The target is a response regulator receiver domain-containing protein from Oxalobacteraceae.

Target sequence: MPTSSPRVLVVDDDCDVADFLTEALGLHGIQACCAYGGAEALQLVREFRPDALLLDLAMLNIDGFDVASAVRATGEVPYLVALSSCNAPATRARTLAAGFNAHLAKPASIDTIVSTLRSRPLPA

Starting nanobody, numbered sequentially along the chain: QVQLVESGGGLVQAEGSLRLSCLVSGDISDIYLLGWYRQAPGKQREFVARISLSGVTTYADSVRGRFTISKDNSKKTLYLQMGSLQPEDTAVYYCRLSNIGSYWGQGTQVTVSS

Predicted complex (target, then binder):
Amino acid sequence: MPTSSPRVLVVDDDCDVADFLTEALGLHGIQACCAYGGAEALQLVREFRPDALLLDLAMLNIDGFDVASAVRATGEVPYLVALSSCNAPATRARTLAAGFNAHLAKPASIDTIVSTLRSRPLPA
Amino acid sequence: QVQLVESGGGLVQAEGSLRLSCLVSGDISDIYLLGWYRQAPGKQREFVARISLSGVTTYADSVRGRFTISKDNSKKTLYLQMGSLQPEDTAVYYCRLSNIGSYWGQGTQVTVSS
Repeated sequence: MPTSSPRVLVVDDDCDVADFLTEALGLHGIQACCAYGGAEALQLVREFRPDALLLDLAMLNIDGFDVASAVRATGEVPYLVALSSCNAPATRARTLAAGFNAHLAKPASIDTIVSTLRSRPLPA
Repeated sequence: QVQLVESGGGLVQAEGSLRLSCLVSGDISDIYLLGWYRQAPGKQREFVARISLSGVTTYADSVRGRFTISKDNSKKTLYLQMGSLQPEDTAVYYCRLSNIGSYWGQGTQVTVSS
């Protein structure tokens, strides 16, 4: 199965973290753009058409679970990677139940994030 | 494990200059962004400046042209050169290190008198 670099939407309402991740992914050859909150993320899912979302769970107003729910409601199936400051089994179970494909605890290394994105199953 | 220690704050007259420093120490294993934020009394913490991974600088509109951010990787030190200071620049200035997480210093007070 060929490995391909996804088009990734980074979503985090912390602008410095979002910008860091977007630039760091670009340095690893992954095309990325970012959204600084859930509302912008939902707009960019339609415009950028990402293969994957790197999605912070703890955002104000529209959080990462809200974004995941809205994305799945459109019928689109991008690969959803949750970023969480909590690595408790209950939090991981909640992300999987909400339709996320992977859960990474902060601070995950950039190499781990890249590996997770590149290991995503390709659509049928 | 990461520590950020700001210094260089103080009292300065309007139109004056200050240079803030932020010493980065601890176990930092990955690449990261460095930047400055500030918080005036009764206001939310606001962005001042940052340096991207590629070295591109970004400034808040309120400080563009007056402040210069720079870093010295050999000294693990981030700088903010502040010129043409005005009373509105009075705030506690915070150094921030950002990667997948974020880290803050304790801040250094800058007071600009008229």

All structures here are computed rather than measured, so every effect on binding is a prediction.

## Step 1: Asp30Arg and Gly101His

With Asp30Arg and Gly101His, interaction with the target is predicted to be disfavoured. In the starting binder, Asp30 in CDR1 has no stable contact, and Gly101 in CDR3 only grazes target Val17. The variant cannot be placed reliably on the target, which these sparse contacts do not explain.

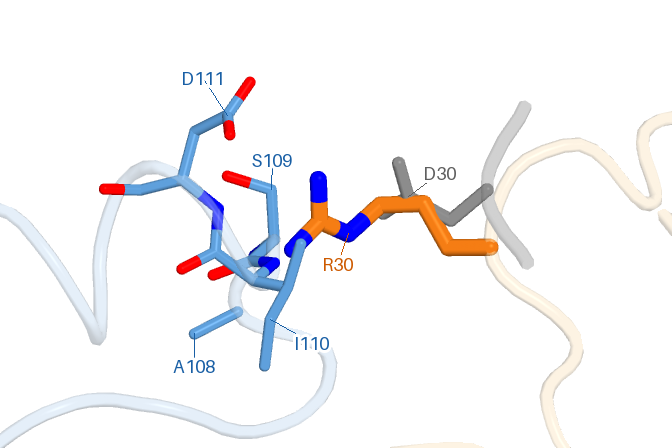
Asp30Arg overlaid on the earlier pose near target Ala108 to Asp111, with the old side chain gray, the new one orange and target residues blue. Throughout, dashed lines are the polar contacts of just the one model drawn; a bond that most other predictions lack is treated as absent in the text.

## Step 2: Ser52His and Arg96Asn

With Ser52His and Arg96Asn installed, the nanobody is expected to prove an inferior binder. Ser52 in CDR2 brushes target Glu23, while Arg96 in CDR3 forms salt bridges with target Asp14 and Asp16. No dependable binding mode emerges, and the effects of added bulk and lost charge cannot be separated.

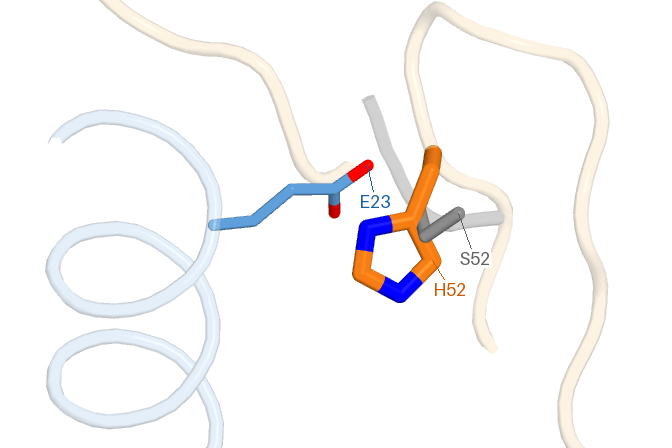
Ser52His overlaid on the earlier pose beside target Glu23.

## Step 3: Tyr103Lys

Tyr103Lys yields a binder predicted to grip the target less firmly than the running best. Tyr103 in CDR3 has no persistent target contact, so the contacts do not account for the variant's uncertain placement.

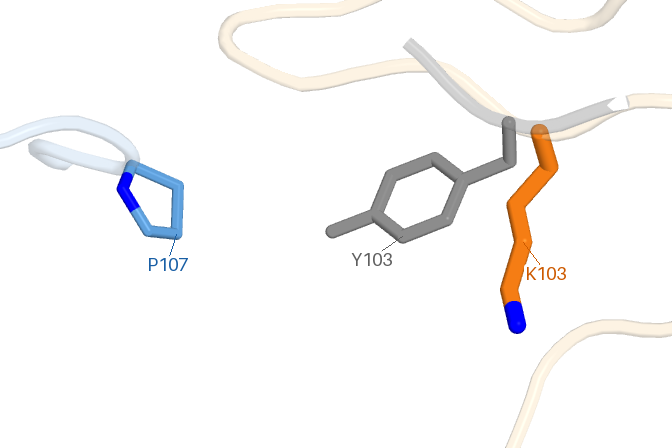
Tyr103Lys with target Pro107.

## Step 4: Leu53Pro

Leu53Pro has essentially no effect on predicted binding and is not kept. Leu53 in CDR2 rests against target Phe20, Glu23 and Ala24, with a backbone hydrogen bond to Glu23. Proline loses that bond and the Ala24 contact, while binder Leu33 and Ile100 lose contact with target Asp19 and Phe20, respectively. A new hydrogen bond from binder Ser52 to target Glu23 may compensate.

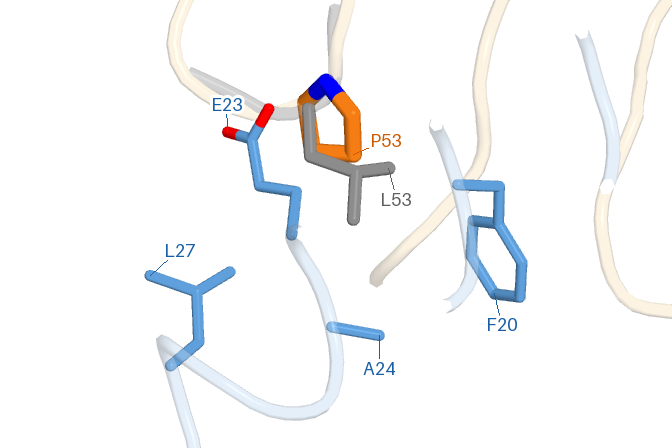
Leu53Pro with target Phe20, Glu23, Ala24 and Leu27.

## Step 5: Ser98Glu and Tyr103Val

The binder with Ser98Glu and Tyr103Val is expected to bind less avidly than the running best. Of these CDR3 residues, only Ser98 steadily touches the target, at Asp16. The variant finds no convincing pose. Glutamate may be repelled by that aspartate, although losing Tyr103 could also contribute.

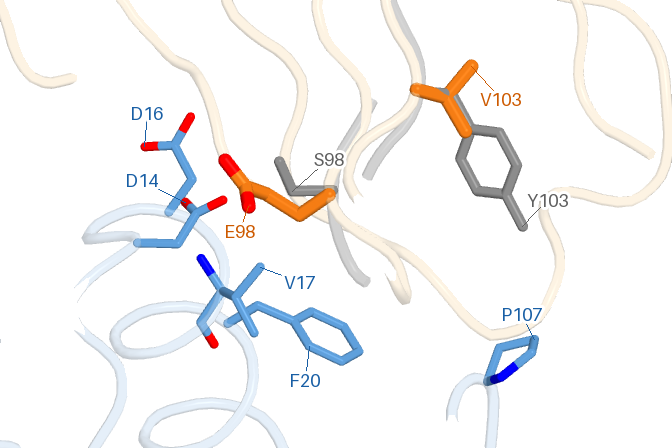
Ser98Glu and Tyr103Val overlaid on the earlier pose near target Asp14, Asp16, Val17, Phe20 and Pro107.

## Step 6: Arg96His and Asn99Phe

In the variant carrying Arg96His and Asn99Phe, modelled interaction is disfavoured. In CDR3, Arg96 pairs with target Asp14 and Asp16, and Asn99 lies against target Phe20. Histidine is shorter than arginine and mostly neutral, while phenylalanine needs more room than asparagine. The complex is too uncertain to show which matters.

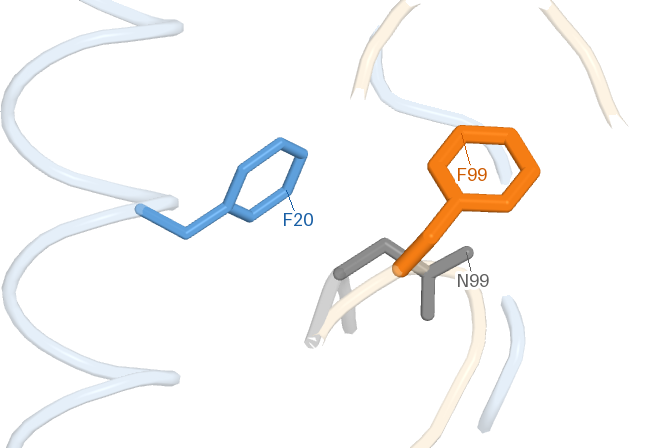
Asn99Phe overlaid on the earlier pose beside target Phe20.

## Step 7: Asn99Leu and Ile100Pro

With Asn99Leu and Ile100Pro installed, the nanobody is predicted to be an inferior binder. Both original CDR3 residues touch target Phe20, and Ile100 also reaches target Leu21, Pro107, Ala108, Ser109 and Ile113. No reliable pose remains. Proline may distort the loop, but its effect is not isolated.

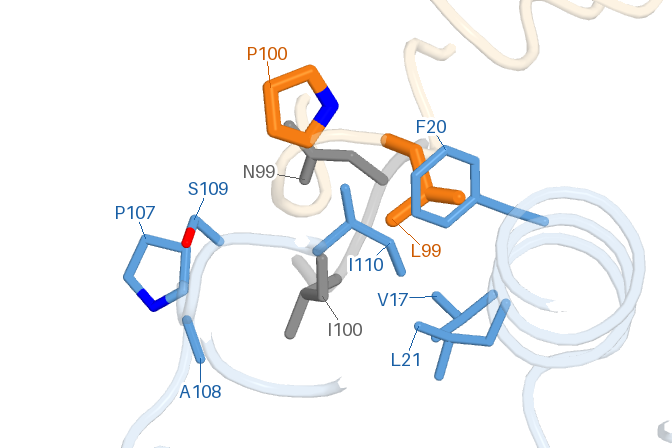
Asn99Leu and Ile100Pro overlaid on the earlier pose near target Val17, Phe20, Leu21 and Pro107 to Ile110.

## Step 8: Tyr103Met

Tyr103Met yields a binder expected to hold the target less firmly than the running best. Like lysine, methionine leaves the placement unresolved, although the tyrosine has no steady contact to lose. The aromatic ring may instead support the shape of CDR3.

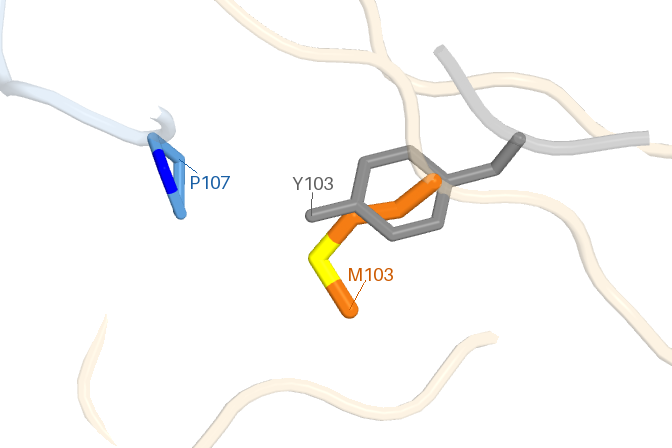
Tyr103Met with target Pro107.

## Step 9: Ser54Leu

Ser54Leu greatly improves predicted binding, and the variant replaces the starting design as the running best. This CDR2 position gives up its side-chain hydrogen bond to target Glu23 but keeps the backbone one, and binder Ser52 gains a bond to the same glutamate. Leucine settles against target Glu23 and Leu27, so the gain plausibly comes from covering nonpolar helix surface while the carboxylate retains polar partners.

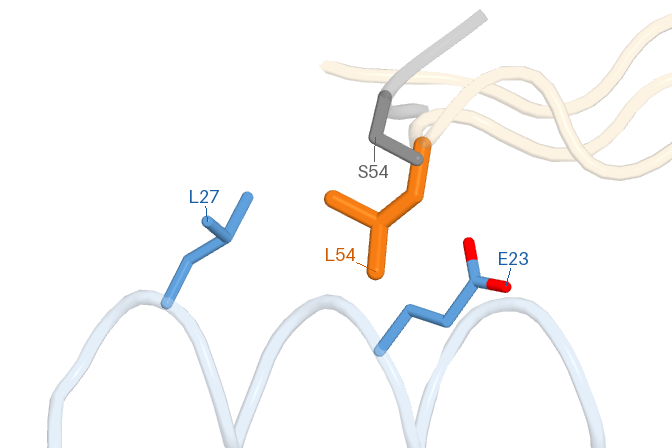
Ser54Leu with target Glu23 and Leu27.

## Step 10: Ile31Leu and Gly101Ile

The binder with Ile31Leu and Gly101Ile is predicted to bind more avidly than the running best, and both replacements are kept. Position 31 in CDR1 stays against target Phe20. Where Gly101 only skimmed target Pro107, isoleucine leans on target Lys106. Binder Ser102 gains a hydrogen bond to target Asp14, while Ile100 loses target Ser109. The new CDR3 contacts may underlie the gain, though neither replacement is tested alone.

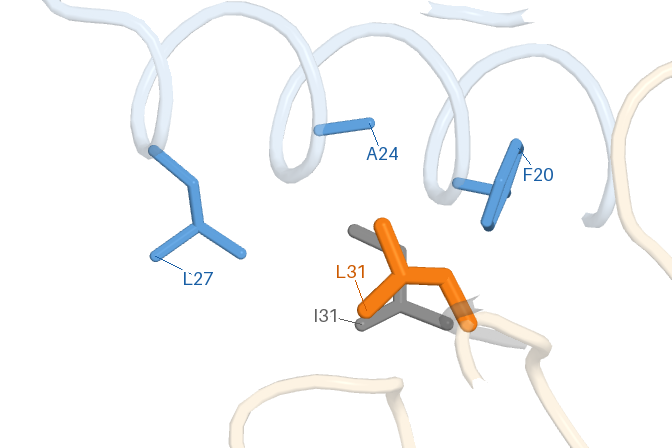
Ile31Leu with target Phe20, Ala24 and Leu27.

## Step 11: Ser52Arg

Under Ser52Arg, interaction is predicted to be disfavoured. Serine's hydrogen bond to target Glu23 gives way to a salt bridge and packing, but binder Leu54 loses both its backbone bond and its packing with that residue. Elsewhere, binder Leu33 shifts from target Asp16 to Asp19, and Arg96 and Ile100 add packing with target Asp16 and Ser109, respectively. The long arginine seems to displace its CDR2 neighbour, at a cost the charge pair does not repay.

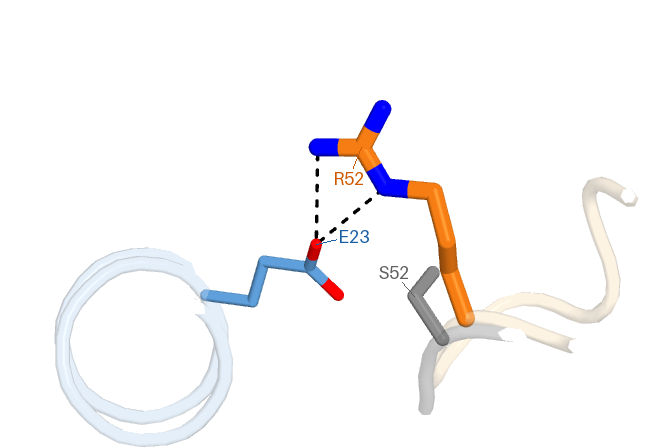
Ser52Arg with target Glu23.

## Step 12: Ile101Glu

With Ile101Glu installed, the nanobody is expected to be an equivalent binder, so isoleucine stays. Glutamate lies against target Lys106 as isoleucine does, without forming a salt bridge. Side-chain contact appears to matter more here than charge.

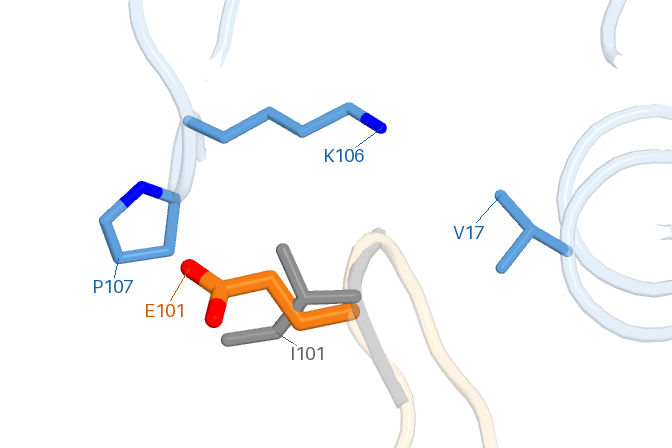
Ile101Glu with target Val17, Lys106 and Pro107.

## Step 13: Arg50Tyr and Ser98Asp

Arg50Tyr with Ser98Asp yields a binder predicted to grip far less firmly than the running best. Arg50 in CDR2 forms salt bridges with target Asp16 and Asp19, and Ser98 also touches Asp16. The variant has no credible pose. Removing a positive charge and adding a negative one beside this acidic patch probably spoils the charge match, though each share is unknown.

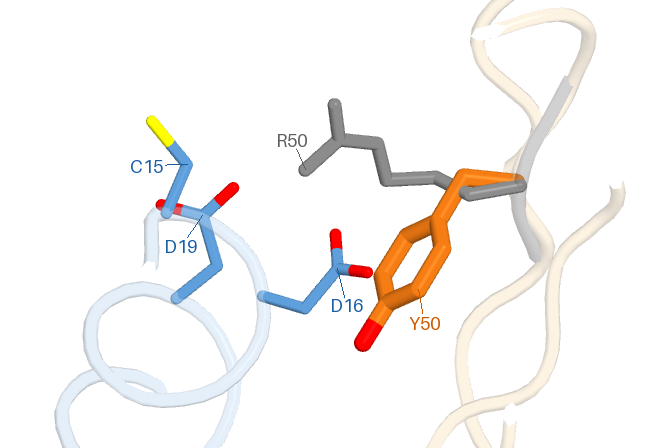
Arg50Tyr overlaid on the earlier pose near target Cys15, Asp16 and Asp19.

## Step 14: Leu33Ser and Ser98Pro

Together, Leu33Ser and Ser98Pro sharply weaken computed binding. Leu33 in CDR1 and Ser98 in CDR3 both sit against target Asp16, and the variant cannot be positioned with confidence. Serine offers less packing surface and proline constrains the backbone, so either could disturb the fit around that aspartate.

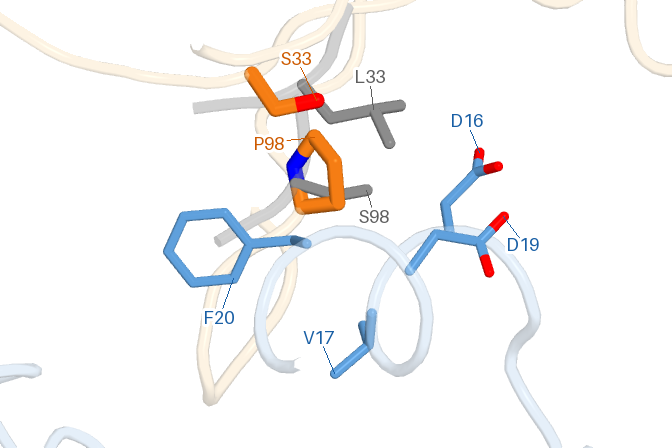
Leu33Ser and Ser98Pro with target Asp16, Val17, Asp19 and Phe20.

## Step 15: Leu31Glu and Ile100Val

The binder with Leu31Glu and Ile100Val is expected to bind more avidly, and it becomes the running best. Glu31 preserves the contact with target Phe20. Ile100 touches target Phe20, Leu21, Lys106, Pro107 and Ile110, whereas the smaller valine retains only Lys106. These contacts do not explain the improvement, and neither replacement can be credited alone.

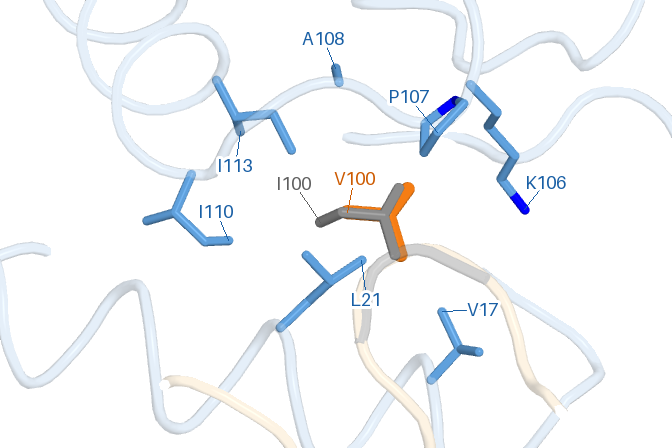
Ile100Val with target residues including Leu21, Lys106, Pro107 and Ile110.

## Step 16: Arg96Leu

Under Arg96Leu, predicted interaction is largely unaffected, and arginine is retained. The salt bridges to target Asp14 and Asp16 disappear, but both Leu96 and binder framework residue Tyr37 now pack against Asp16. Packing apparently can substitute for charge here, so the lost bridges alone need not explain steps 2 and 6.

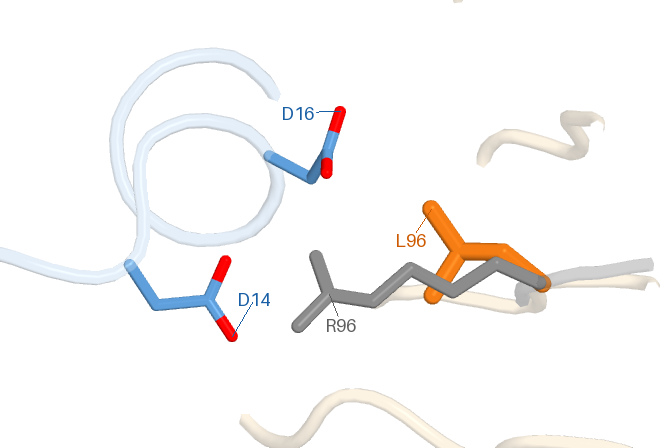
Arg96Leu with target Asp14 and Asp16.

## Step 17: Glu31Asp and Asn99Arg

With Glu31Asp and Asn99Arg installed, the nanobody is modelled as an equivalent binder, and neither is kept. The shorter Asp31 scarcely reaches target Phe20, while Arg99 maintains asparagine's contact with the ring. Binder Leu33 gains contact with Phe20 and Ser102 loses its bond to target Asp14, so gains and losses may cancel.

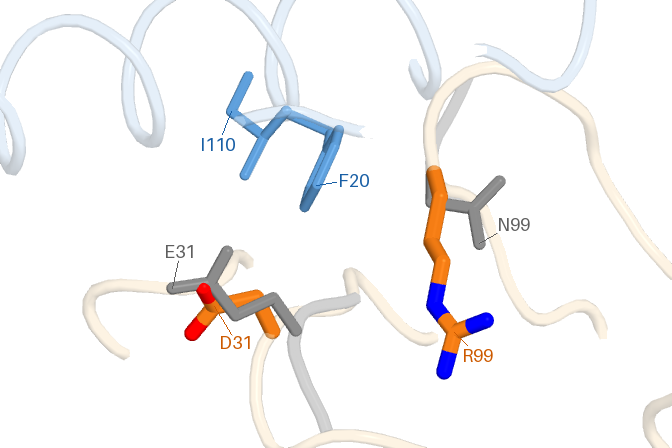
Glu31Asp and Asn99Arg with target Phe20 and Ile110.

## Step 18: Val100Gly

Val100Gly yields a binder predicted to grip less firmly than the running best. Valine rests on target Lys106, whereas glycine makes only glancing contact with target Val17, Phe20 and Lys106. Removing the side chain probably costs packing and may loosen CDR3.

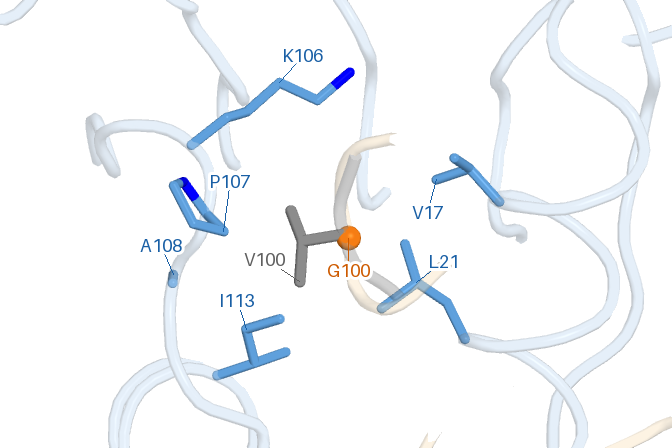
Val100Gly with target residues including Val17, Leu21, Lys106 and Pro107.

## Step 19: Glu31Gln and Ser102Arg

Glu31Gln with Ser102Arg greatly weakens predicted binding. Position 31 goes from packing against target Phe20 to merely brushing Phe20, Ala24 and Leu27. In CDR3, Arg102 replaces serine's hydrogen bond to target Asp14 with a salt bridge. Looser CDR1 packing or arginine's bulk may outweigh that pairing, but the two are not separated.

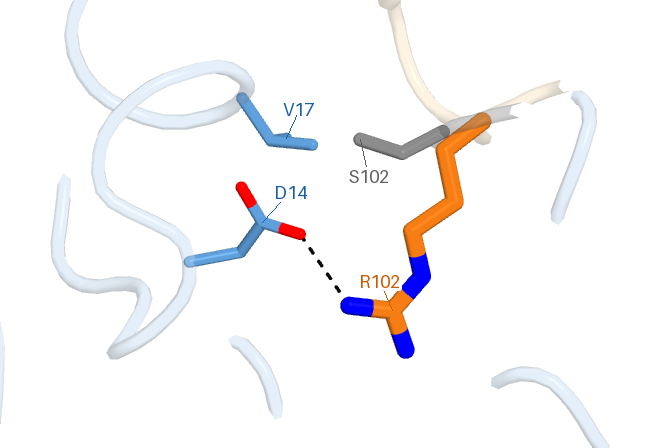
Ser102Arg with target Asp14 and Val17.

## The resulting design

The best design is that of step 15, which is predicted to bind far better than the start and differs from it by Ile31Glu, Ser54Leu, Ile100Val and Gly101Ile. Its interface is modelled with confidence.

Final sequence: QVQLVESGGGLVQAEGSLRLSCLVSGDISDEYLLGWYRQAPGKQREFVARISLLGVTTYADSVRGRFTISKDNSKKTLYLQMGSLQPEDTAVYYCRLSNVISYWGQGTQVTVSS

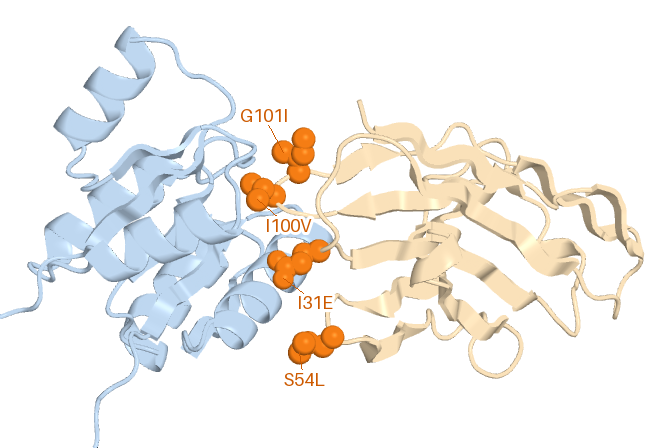
The final complex, with the target pale blue, the binder pale orange and side chains that differ from the start as orange spheres.

At the target's acidic patch, the predictions favour binder Arg50 pairing with Asp16 and Asp19, Tyr37 hydrogen bonding to Asp16, and Ser102 to Asp14. Binder Leu33 and the small, neutral Ser98 complete the fit around Asp16, and position 96 accepts arginine or leucine.

Further along the target helix, the clearest preference is for leucine at binder position 54, covering target Glu23 and Leu27, with a small hydrogen-bond donor at 52. Binder Glu31, Leu53 and Asn99 surround target Phe20 and tolerate some variation. Against the target loop at Lys106, the predictions favour a compact nonpolar side chain at binder position 100 and either isoleucine or glutamate at 101.

They disfavour arginine at 52, glycine at 100 and the replacements tried at Tyr103. On evidence from paired replacements only, they also argue against acidic residues or proline at 98, proline at 100, arginine at 102, and loss of Arg50 or Leu33. Although this site is acidic, the predictions favour added packing that preserves the polar network over additional salt bridges.